# Design review: a minibinder for a bacterial phosphoribosyltransferase domain-containing protein

The target was a bacterial phosphoribosyltransferase domain-containing protein.

Target sequence: MTVIVDETQLNAHIKHLADDIYKTNSGNIVFLGLGDNGFILATRLSKFILQHFETTVLVGKLDVTLYKSYHNNDHFVNLGKSDISFSLQNKTVILISDQVNTGKTMIAGLNALSDYGEPLVVKCCCLIFRECMTRPIHFQYIGETIAKSVVASLTCCFYEKDGEDCVKHVVHKEDYV

Starting binder sequence: DATEIIEKIFDDAAKKRVKSGESRKETLRAAASALRKYIDKTGKSLRITPKELKRLMQEALRR

Backbone model:
Amino acid sequence: MTVIVDETQLNAHIKHLADDIYKTNSGNIVFLGLGDNGFILATRLSKFILQHFETTVLVGKLDVTLYKSYHNNDHFVNLGKSDISFSLQNKTVILISDQVNTGKTMIAGLNALSDYGEPLVVKCCCLIFRECMTRPIHFQYIGETIAKSVVASLTCCFYEKDGEDCVKHVVHKEDYV
Amino acid sequence: DATEIIEKIFDDAAKKRVKSGESRKETLRAAASALRKYIDKTGKSLRITPKELKRLMQEALRR
């Protein structure tokens, strides 16, 4: 009932994103997923590229908790480990997020990169773009635009974590964005 | 104990900034980097509120 993007639509968006990323870059690309959902999405994109273009794209997980501004300052957060087993030096890095509201998480991702090398190019990708950006960040790759004025709160669900593939409306206020 | 660990890391990073004459922004970046390196090296997950994390960063900046 609260499903906005069903499994078929979600996977079609992932297929389109992977295809677009592969075809618009000349190689030497790596993916960094922001948080758990970003990492899951990045992993699926990499798998699609391997399966359909026989090209390996290395995937890392970038923890941005230290670099974020939080709405809920009293809720505990876990400062967890990033998982990047390769150098970003001279790579085209695609930063991947599940959804983008204000752009603050992506800014945190850009700030966190400095600990892992000097990328040649950094590009931004999101599954859901909310059209409520307060930061001047260009997103080269957008799965679907769902304006915050139309749907106030969303969550992206992936089978790996949530047991289902969908984007659904959150009836209650989110703890963090 | 997470507070104690983080406080020590931030204080050490701030002392380096004073010696090098770095800006407030550079000190914040150095503190965050030092904590990130600690977490990555040790594999520890540190649990803290954003309010307390912000407080510790601000205290380190006063140094």

All structures and effects on binding described here were computed, and none was tested by experiment.

## 1. I39->F

The swap I39->F, in the binder's second helix, was predicted to diminish binding relative to the starting design. I39 had rested against the target's L79, G80 and K81, where a strand gives way to a loop. The candidate could not be placed reliably on the target, so its contacts were unknown, but a rigid aromatic ring may have been too bulky so close to the target backbone. The starting design remained the running best.

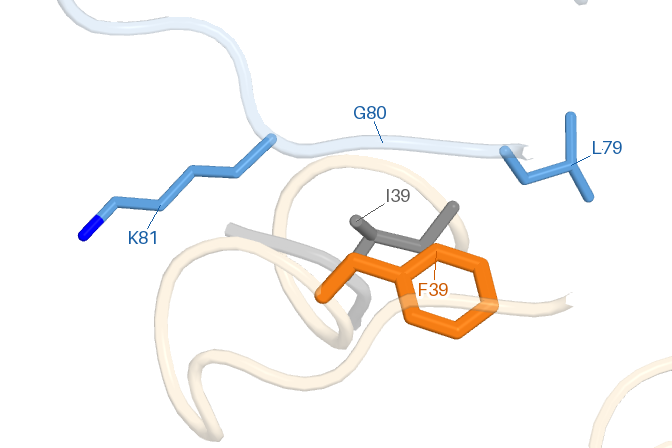
The I39->F swap beside target L79, G80 and K81, with the old side chain gray, the new one orange and target residues blue. These views use one predicted model apiece and draw its polar contacts as dashes; the discussion ignores those that don't recur across predictions.

## 2. S33->F and R36->F

With S33->F and R36->F in the second helix, predicted binding was reduced. Binder S33 had hydrogen-bonded to target D115, while R36 had formed a salt bridge with target D63 and a hydrogen bond to the backbone of G80. Phenylalanine side chains can supply none of these bonds, which may explain why no dependable complex emerged. Neither swap was kept.

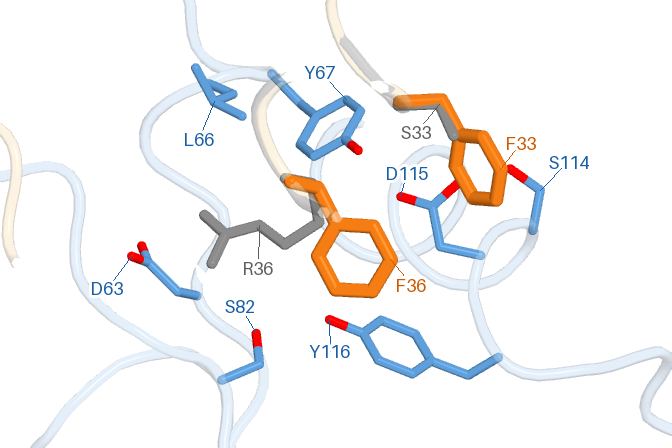
S33->F and R36->F, overlaid on the earlier design's pose, near target D63, L66, Y67 and D115.

## 3. R36->I, L46->W and I48->V

A candidate carrying R36->I, L46->W and I48->V was less likely to bind, by the model, and was dropped. In the binder's strand, L46 and I48 had paired backbone to backbone with target L79 and V77, respectively, and both had touched L79. The new binding geometry was uncertain. Loss of the arginine's polar bonds or crowding by tryptophan could have been responsible, but the effects were not separable.

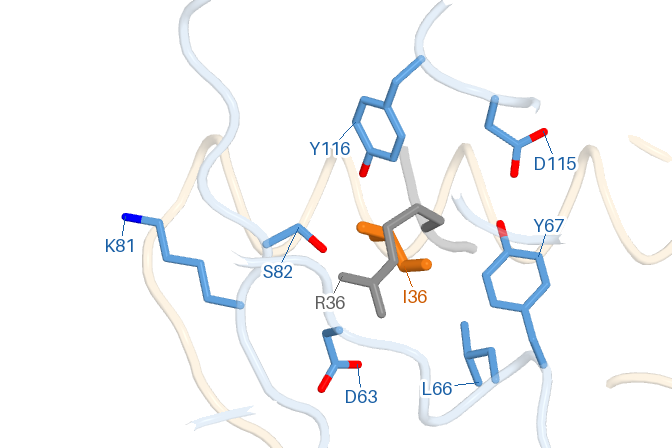
R36->I among target residues including D63, L66, Y67 and Y116.

## 4. L35->F, R47->Q and L53->P

The modelled interaction got weaker with L35->F, R47->Q and L53->P. Binder L35 and L53 had met target L66 from the second and third helices, and R47 in the strand had lain against target F76. Proline may have disturbed the third helix, although without a trustworthy structure no single swap could be blamed. The running best stayed as it was.

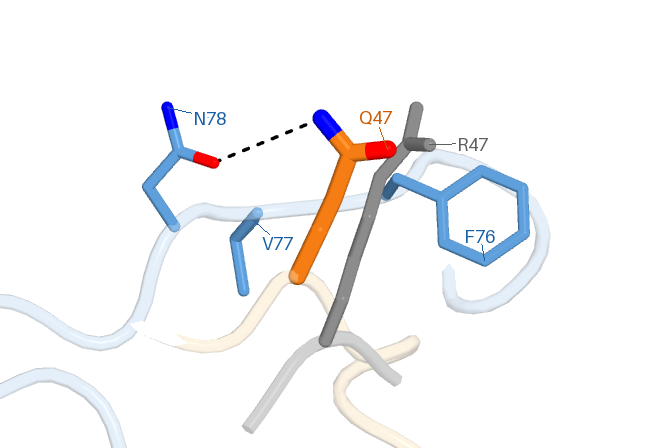
R47->Q beside target F76, V77 and N78.

## 5. A32->S, L35->Y and S45->D

Together, A32->S, L35->Y and S45->D were predicted to diminish binding, and they were discarded. Binder A32 and L35 had made nonpolar contact with target Y67 and L66, respectively, while loop residue S45 had only grazed target N78, L79 and G80. The model settled on no clear arrangement. Added hydroxyl groups may have suited the hydrophobic face of the target helix poorly.

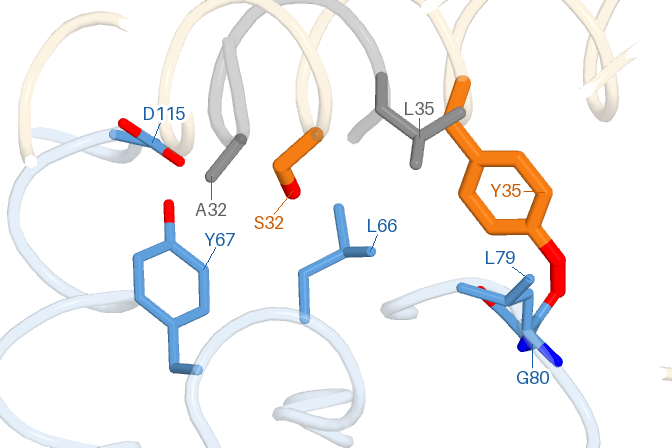
A32->S and L35->Y near target L66, Y67 and L79.

## 6. R47->F and I48->N

Predicted binding was reduced by R47->F and I48->N, neighbors in the binder's strand. R47 had leaned on target F76, and I48 had paired with target V77 while covering L79. Asparagine could in principle keep the backbone pairing, but would bring a polar amide next to a leucine. That explanation remained an inference, since the candidate's position was unresolved, and neither swap went forward.

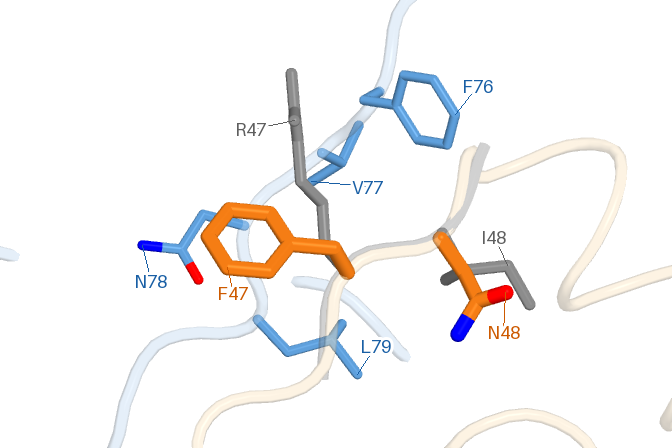
R47->F and I48->N along target F76, V77, N78 and L79.

## 7. S33->N, K44->I and T49->K

The swaps S33->N, K44->I and T49->K made the candidate less likely to bind, by the model. Binder S33 had bonded to target D115, loop residue K44 had scarcely reached target L79, and T49 had sat against target D74 and F76. Longer side chains may have fitted poorly at 33 or 49, but there were no reliable new contacts to show this. All three were set aside.

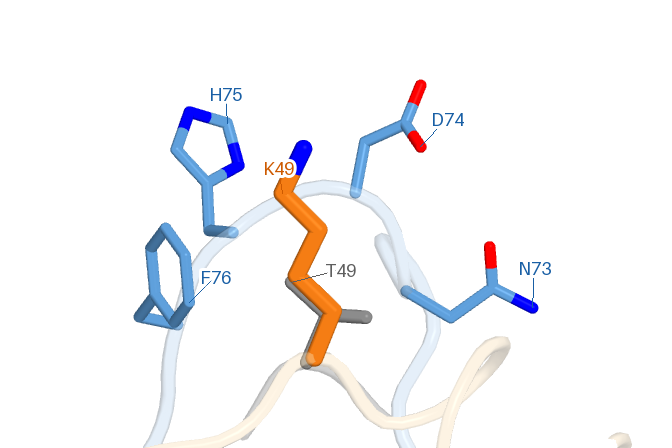
T49->K beside target N73, D74, H75 and F76.

## 8. D40->Q

On its own, D40->Q weakened the modelled interaction and was not retained. From the binder's second helix, D40 had hydrogen-bonded to target Y116 and to the backbone of target S82. Glutamine can also form hydrogen bonds, but is one carbon longer and uncharged. No convincing bound structure was obtained, and this swap alone could not distinguish the effect of length from that of charge.

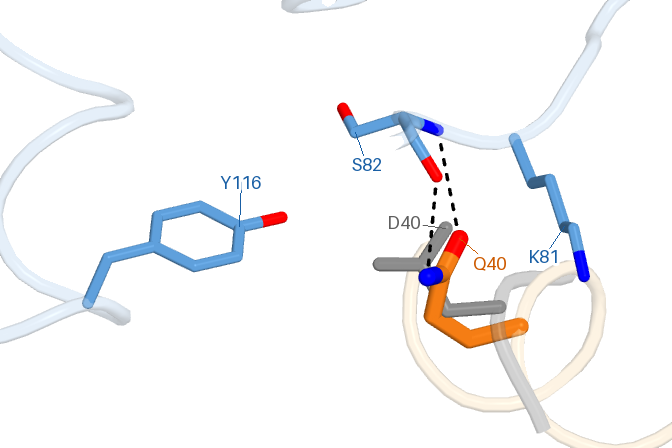
D40->Q near target K81, S82 and Y116.

## 9. L35->K and R47->L

Combining L35->K with R47->L reduced predicted binding, leaving the starting design as the running best. Binder L35 had touched target L66, and R47 had touched target F76. Burying a charged lysine against leucine would be costly, making position 35 a plausible cause. However, the candidate's placement was doubtful, and a contribution from position 47 could not be excluded.

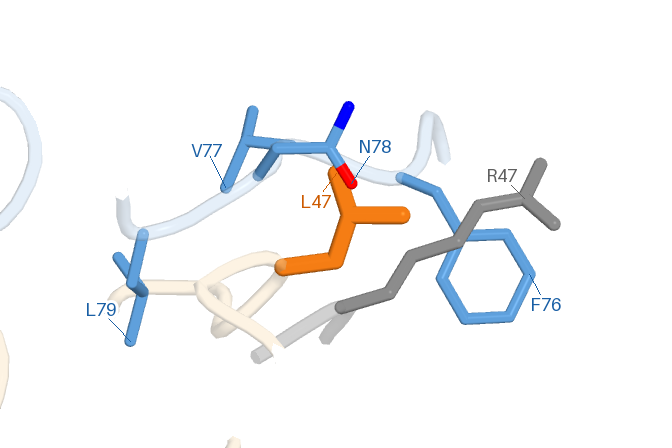
R47->L, superimposed on the earlier design's pose, beside target F76, V77, N78 and L79.

## 10. T3->V and A32->I

The pair T3->V and A32->I was predicted to boost binding greatly, and this candidate became the running best. Binder position 3, in the first helix, had no lasting target contact before or after. In the second helix, I32 lay against target Y67 as alanine had, presumably offering the ring more nonpolar surface.

That made A32->I the more obvious explanation, although it was never tried alone. The gain came even though binder I39 lost contact with target G80, and binder L53 with target L66.

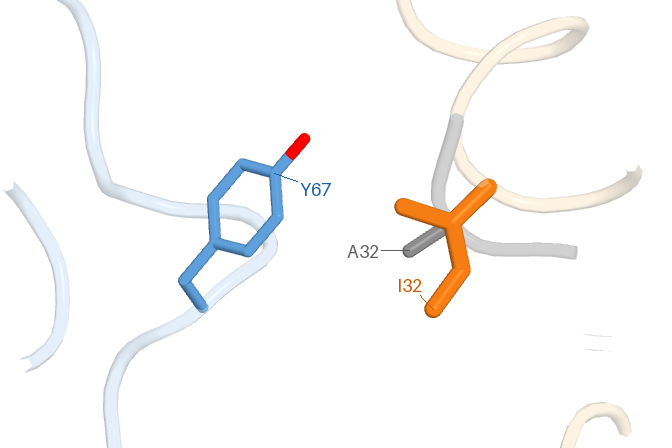
A32->I beside target Y67.

## 11. R36->F, G43->D and L46->R

With R36->F, G43->D and L46->R, the modelled interaction got much weaker, and none was kept. In the running best, R36 had formed a salt bridge with target D63, bonded to the backbones of D63 and G80, and touched L66. Binder G43, in a loop, had just brushed target K81, while L46 had paired with and rested on target L79. No credible complex was found. Lost polar bonds, a charge beside L79 or a less flexible loop could each have contributed.

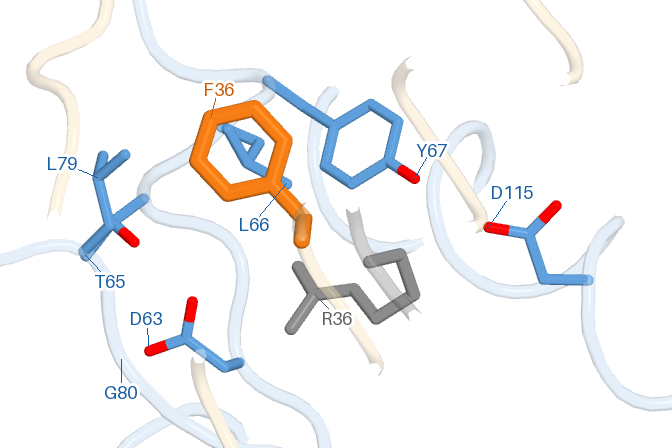
R36->F, overlaid on the earlier design's pose, near target D63, L66, Y67 and G80.

## 12. I48->V, T49->R and P50->V

Predicted binding was essentially unchanged by I48->V, T49->R and P50->V. Binder V48 preserved the pairing with target V77 and the contact with L79. R49 stayed against target F76 and hydrogen-bonded to the backbone of D74, a residue threonine had simply touched. In the third helix, V50 kept proline's contacts with target Y70, N73 and V77 and added a backbone hydrogen bond to H75, plausibly through the amide hydrogen that proline lacks.

Elsewhere, binder R36 reached target Y116, I39 regained target G80, and S45 bonded to the backbone of target L79. These extra contacts brought no clear benefit, and the running best was not replaced.

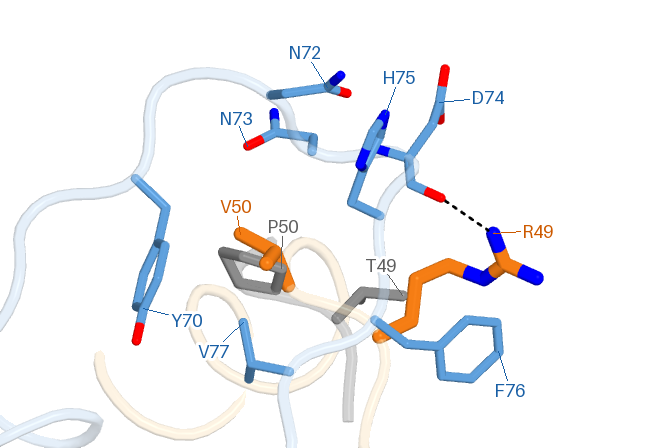
T49->R and P50->V near target Y70, N73, D74, H75 and F76.

## 13. D40->P and T49->K

The candidate with D40->P and T49->K was far less likely to bind, by the model, and was rejected. Binder D40 had bonded to target S82 and Y116, and T49 had adjoined target D74 and F76. Proline has no polar side chain and tends to distort helices, so it was a reasonable suspect. The new interface could not be defined, however, and the lysine may also have mattered.

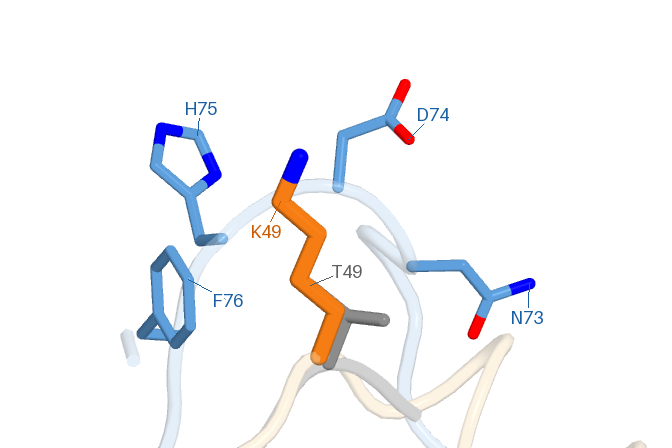
T49->K alongside target N73, D74, H75 and F76.

## 14. R36->Q

Predicted binding was improved by R36->Q, which was carried into the running best. Binder Q36 gave up the salt bridge and hydrogen bond to target D63, but kept the bond to the G80 backbone and lay against both L66 and Y67. Farther along the same helix, binder R29 gained contact with target Y67 and hydrogen bonds to the side chain and backbone of N111.

The D63 salt bridge was therefore dispensable in this setting. A shorter polar residue may have let the helix settle more favorably while still holding G80.

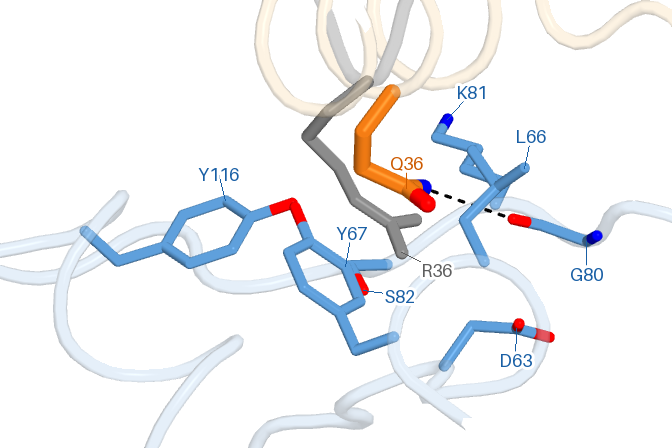
R36->Q among target residues including D63, L66, Y67 and G80.

## 15. D40->N

The swap D40->N left the modelled interaction about as strong as before and was not adopted here. Like aspartate, binder N40 touched target S82 and hydrogen-bonded to its backbone and to target Y116. The negative charge thus appeared unnecessary. This suggested that glutamine's extra length had been the trouble in candidate 8, although that swap was made in a different background.

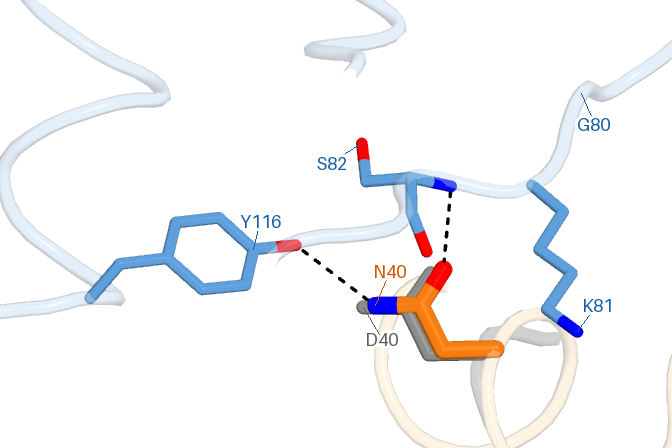
D40->N beside target G80, K81, S82 and Y116.

## 16. R29->Q

R29->Q, in the second helix, was predicted to diminish binding. Binder R29 had lain against target Y67, hydrogen-bonded to N111 and S114, and formed a salt bridge with D115. Glutamine maintained no consistent contact with the target, and binder Q36 also lost touch with target Y67. Arginine's reach and positive charge probably allowed it to span these two helical stretches of the target, and it was retained.

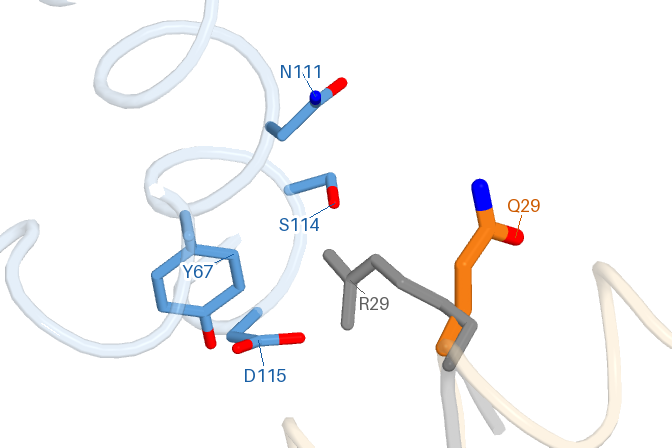
R29->Q near target Y67, N111, S114 and D115.

## 17. L46->M and R47->Y

With L46->M and R47->Y, the candidate was about equally likely to bind, by the model. Binder M46 reproduced leucine's backbone pairing and nonpolar contact with target L79, while Y47 rested against target N78 instead of F76. The strand seemed to tolerate some side-chain variation, perhaps because its pairing depended on backbone atoms. The running best kept L46 and R47.

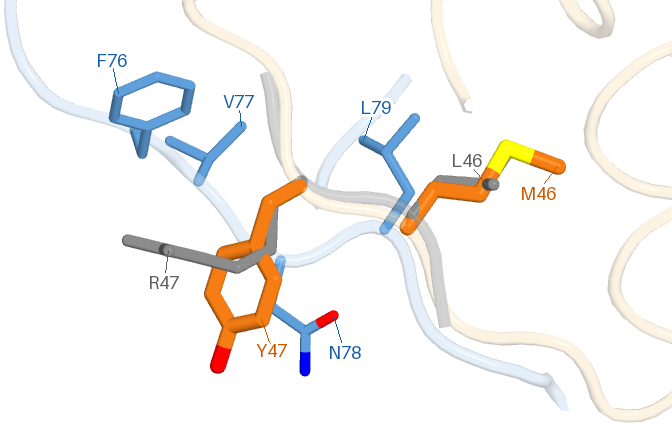
L46->M and R47->Y along target F76, V77, N78 and L79.

## 18. D40->V

Predicted binding was sharply reduced by D40->V, and the swap was discarded. The binder could no longer be positioned with any certainty. Valine's side chain cannot make the hydrogen bonds that D40 had offered target S82 and Y116, and its branching may also have fitted badly. Taken with the glutamine and asparagine results, this pointed to a need for a short polar side chain.

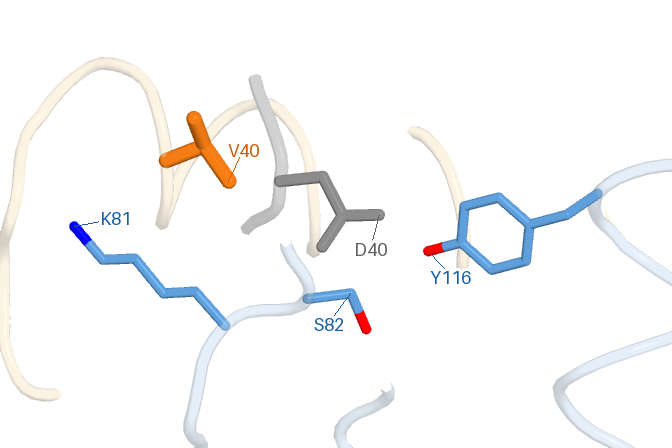
D40->V near target K81, S82 and Y116.

## 19. A31->M, D40->N and P50->V

The modelled interaction got stronger with A31->M, D40->N and P50->V, and all three entered the running best. Binder position 31, in the second helix, had no persistent target contact as either residue, and N40 preserved the bonds to target S82 and Y116. V50 kept target Y70 and N73, exchanged V77 for N72 and H75, and formed a backbone hydrogen bond with H75.

Binder K54 also gained hydrogen bonds to target N73 and the backbone of Y70, while I48 lost contact with target L79 and T49 with target D74. A better fit of the third helix against the target loop was a plausible explanation. Yet D40->N alone and P50->V in another combination had made little difference, and A31->M was never isolated, so no single swap could take the credit.

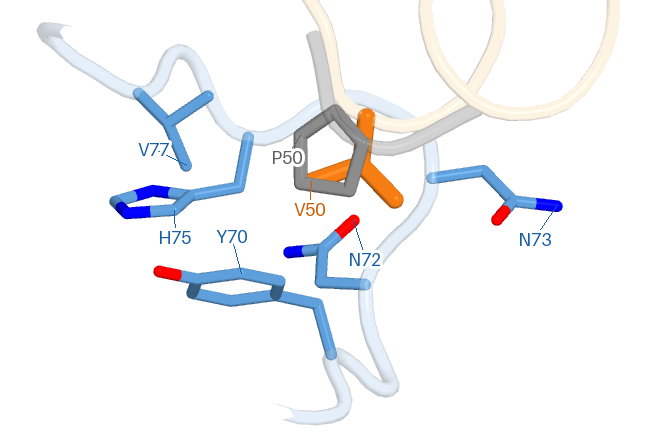
P50->V beside target Y70, N72, N73, H75 and V77.

## The resulting design

Candidate 19 was the best overall, carrying T3->V, A31->M, A32->I, R36->Q, D40->N and P50->V. Its predicted binding was greatly improved over the start, and its interface was modelled with confidence.

Final binder sequence: DAVEIIEKIFDDAAKKRVKSGESRKETLRAMISALQKYINKTGKSLRITVKELKRLMQEALRR

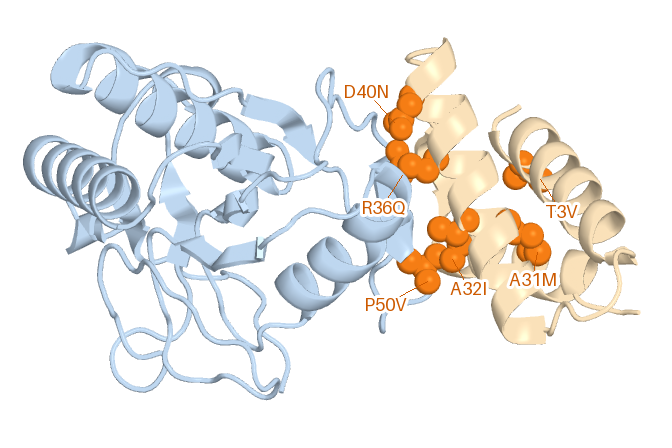
The whole final complex, with the target pale blue, the binder pale orange and the side chains that differ from the start as orange spheres.

## What this target wanted from a binder

Along the binder's second helix, the predictions favored aliphatic side chains: I32 and L35 against the target's L66 and Y67 patch, and I39 against target L79, G80 and K81. Around these, they favored polar residues of suitable length. These were a long, positive R29 reaching target N111, S114 and D115, glutamine at 36 for the target's G80 backbone, and aspartate or asparagine at 40 for target S82 and Y116. Binder S33 also bonded to target D115, but was never changed alone.

Beyond that helix, the favored designs paired the backbones of binder positions 46 and 48 with target L79 and V77, using moderately sized nonpolar residues, while R47 and T49 flanked target F76. Proline or valine at 50, together with K51 and K54, engaged the target loop around Y70 and N73.

The predictions argued most directly against phenylalanine at binder position 39, glutamine at 29, and glutamine or valine at 40. They also disfavored hydrophobic residues at 36, aromatic or charged residues at 35 and 46, asparagine at 48, lysine at 49, and new prolines within helices, though those warnings came only from combined swaps.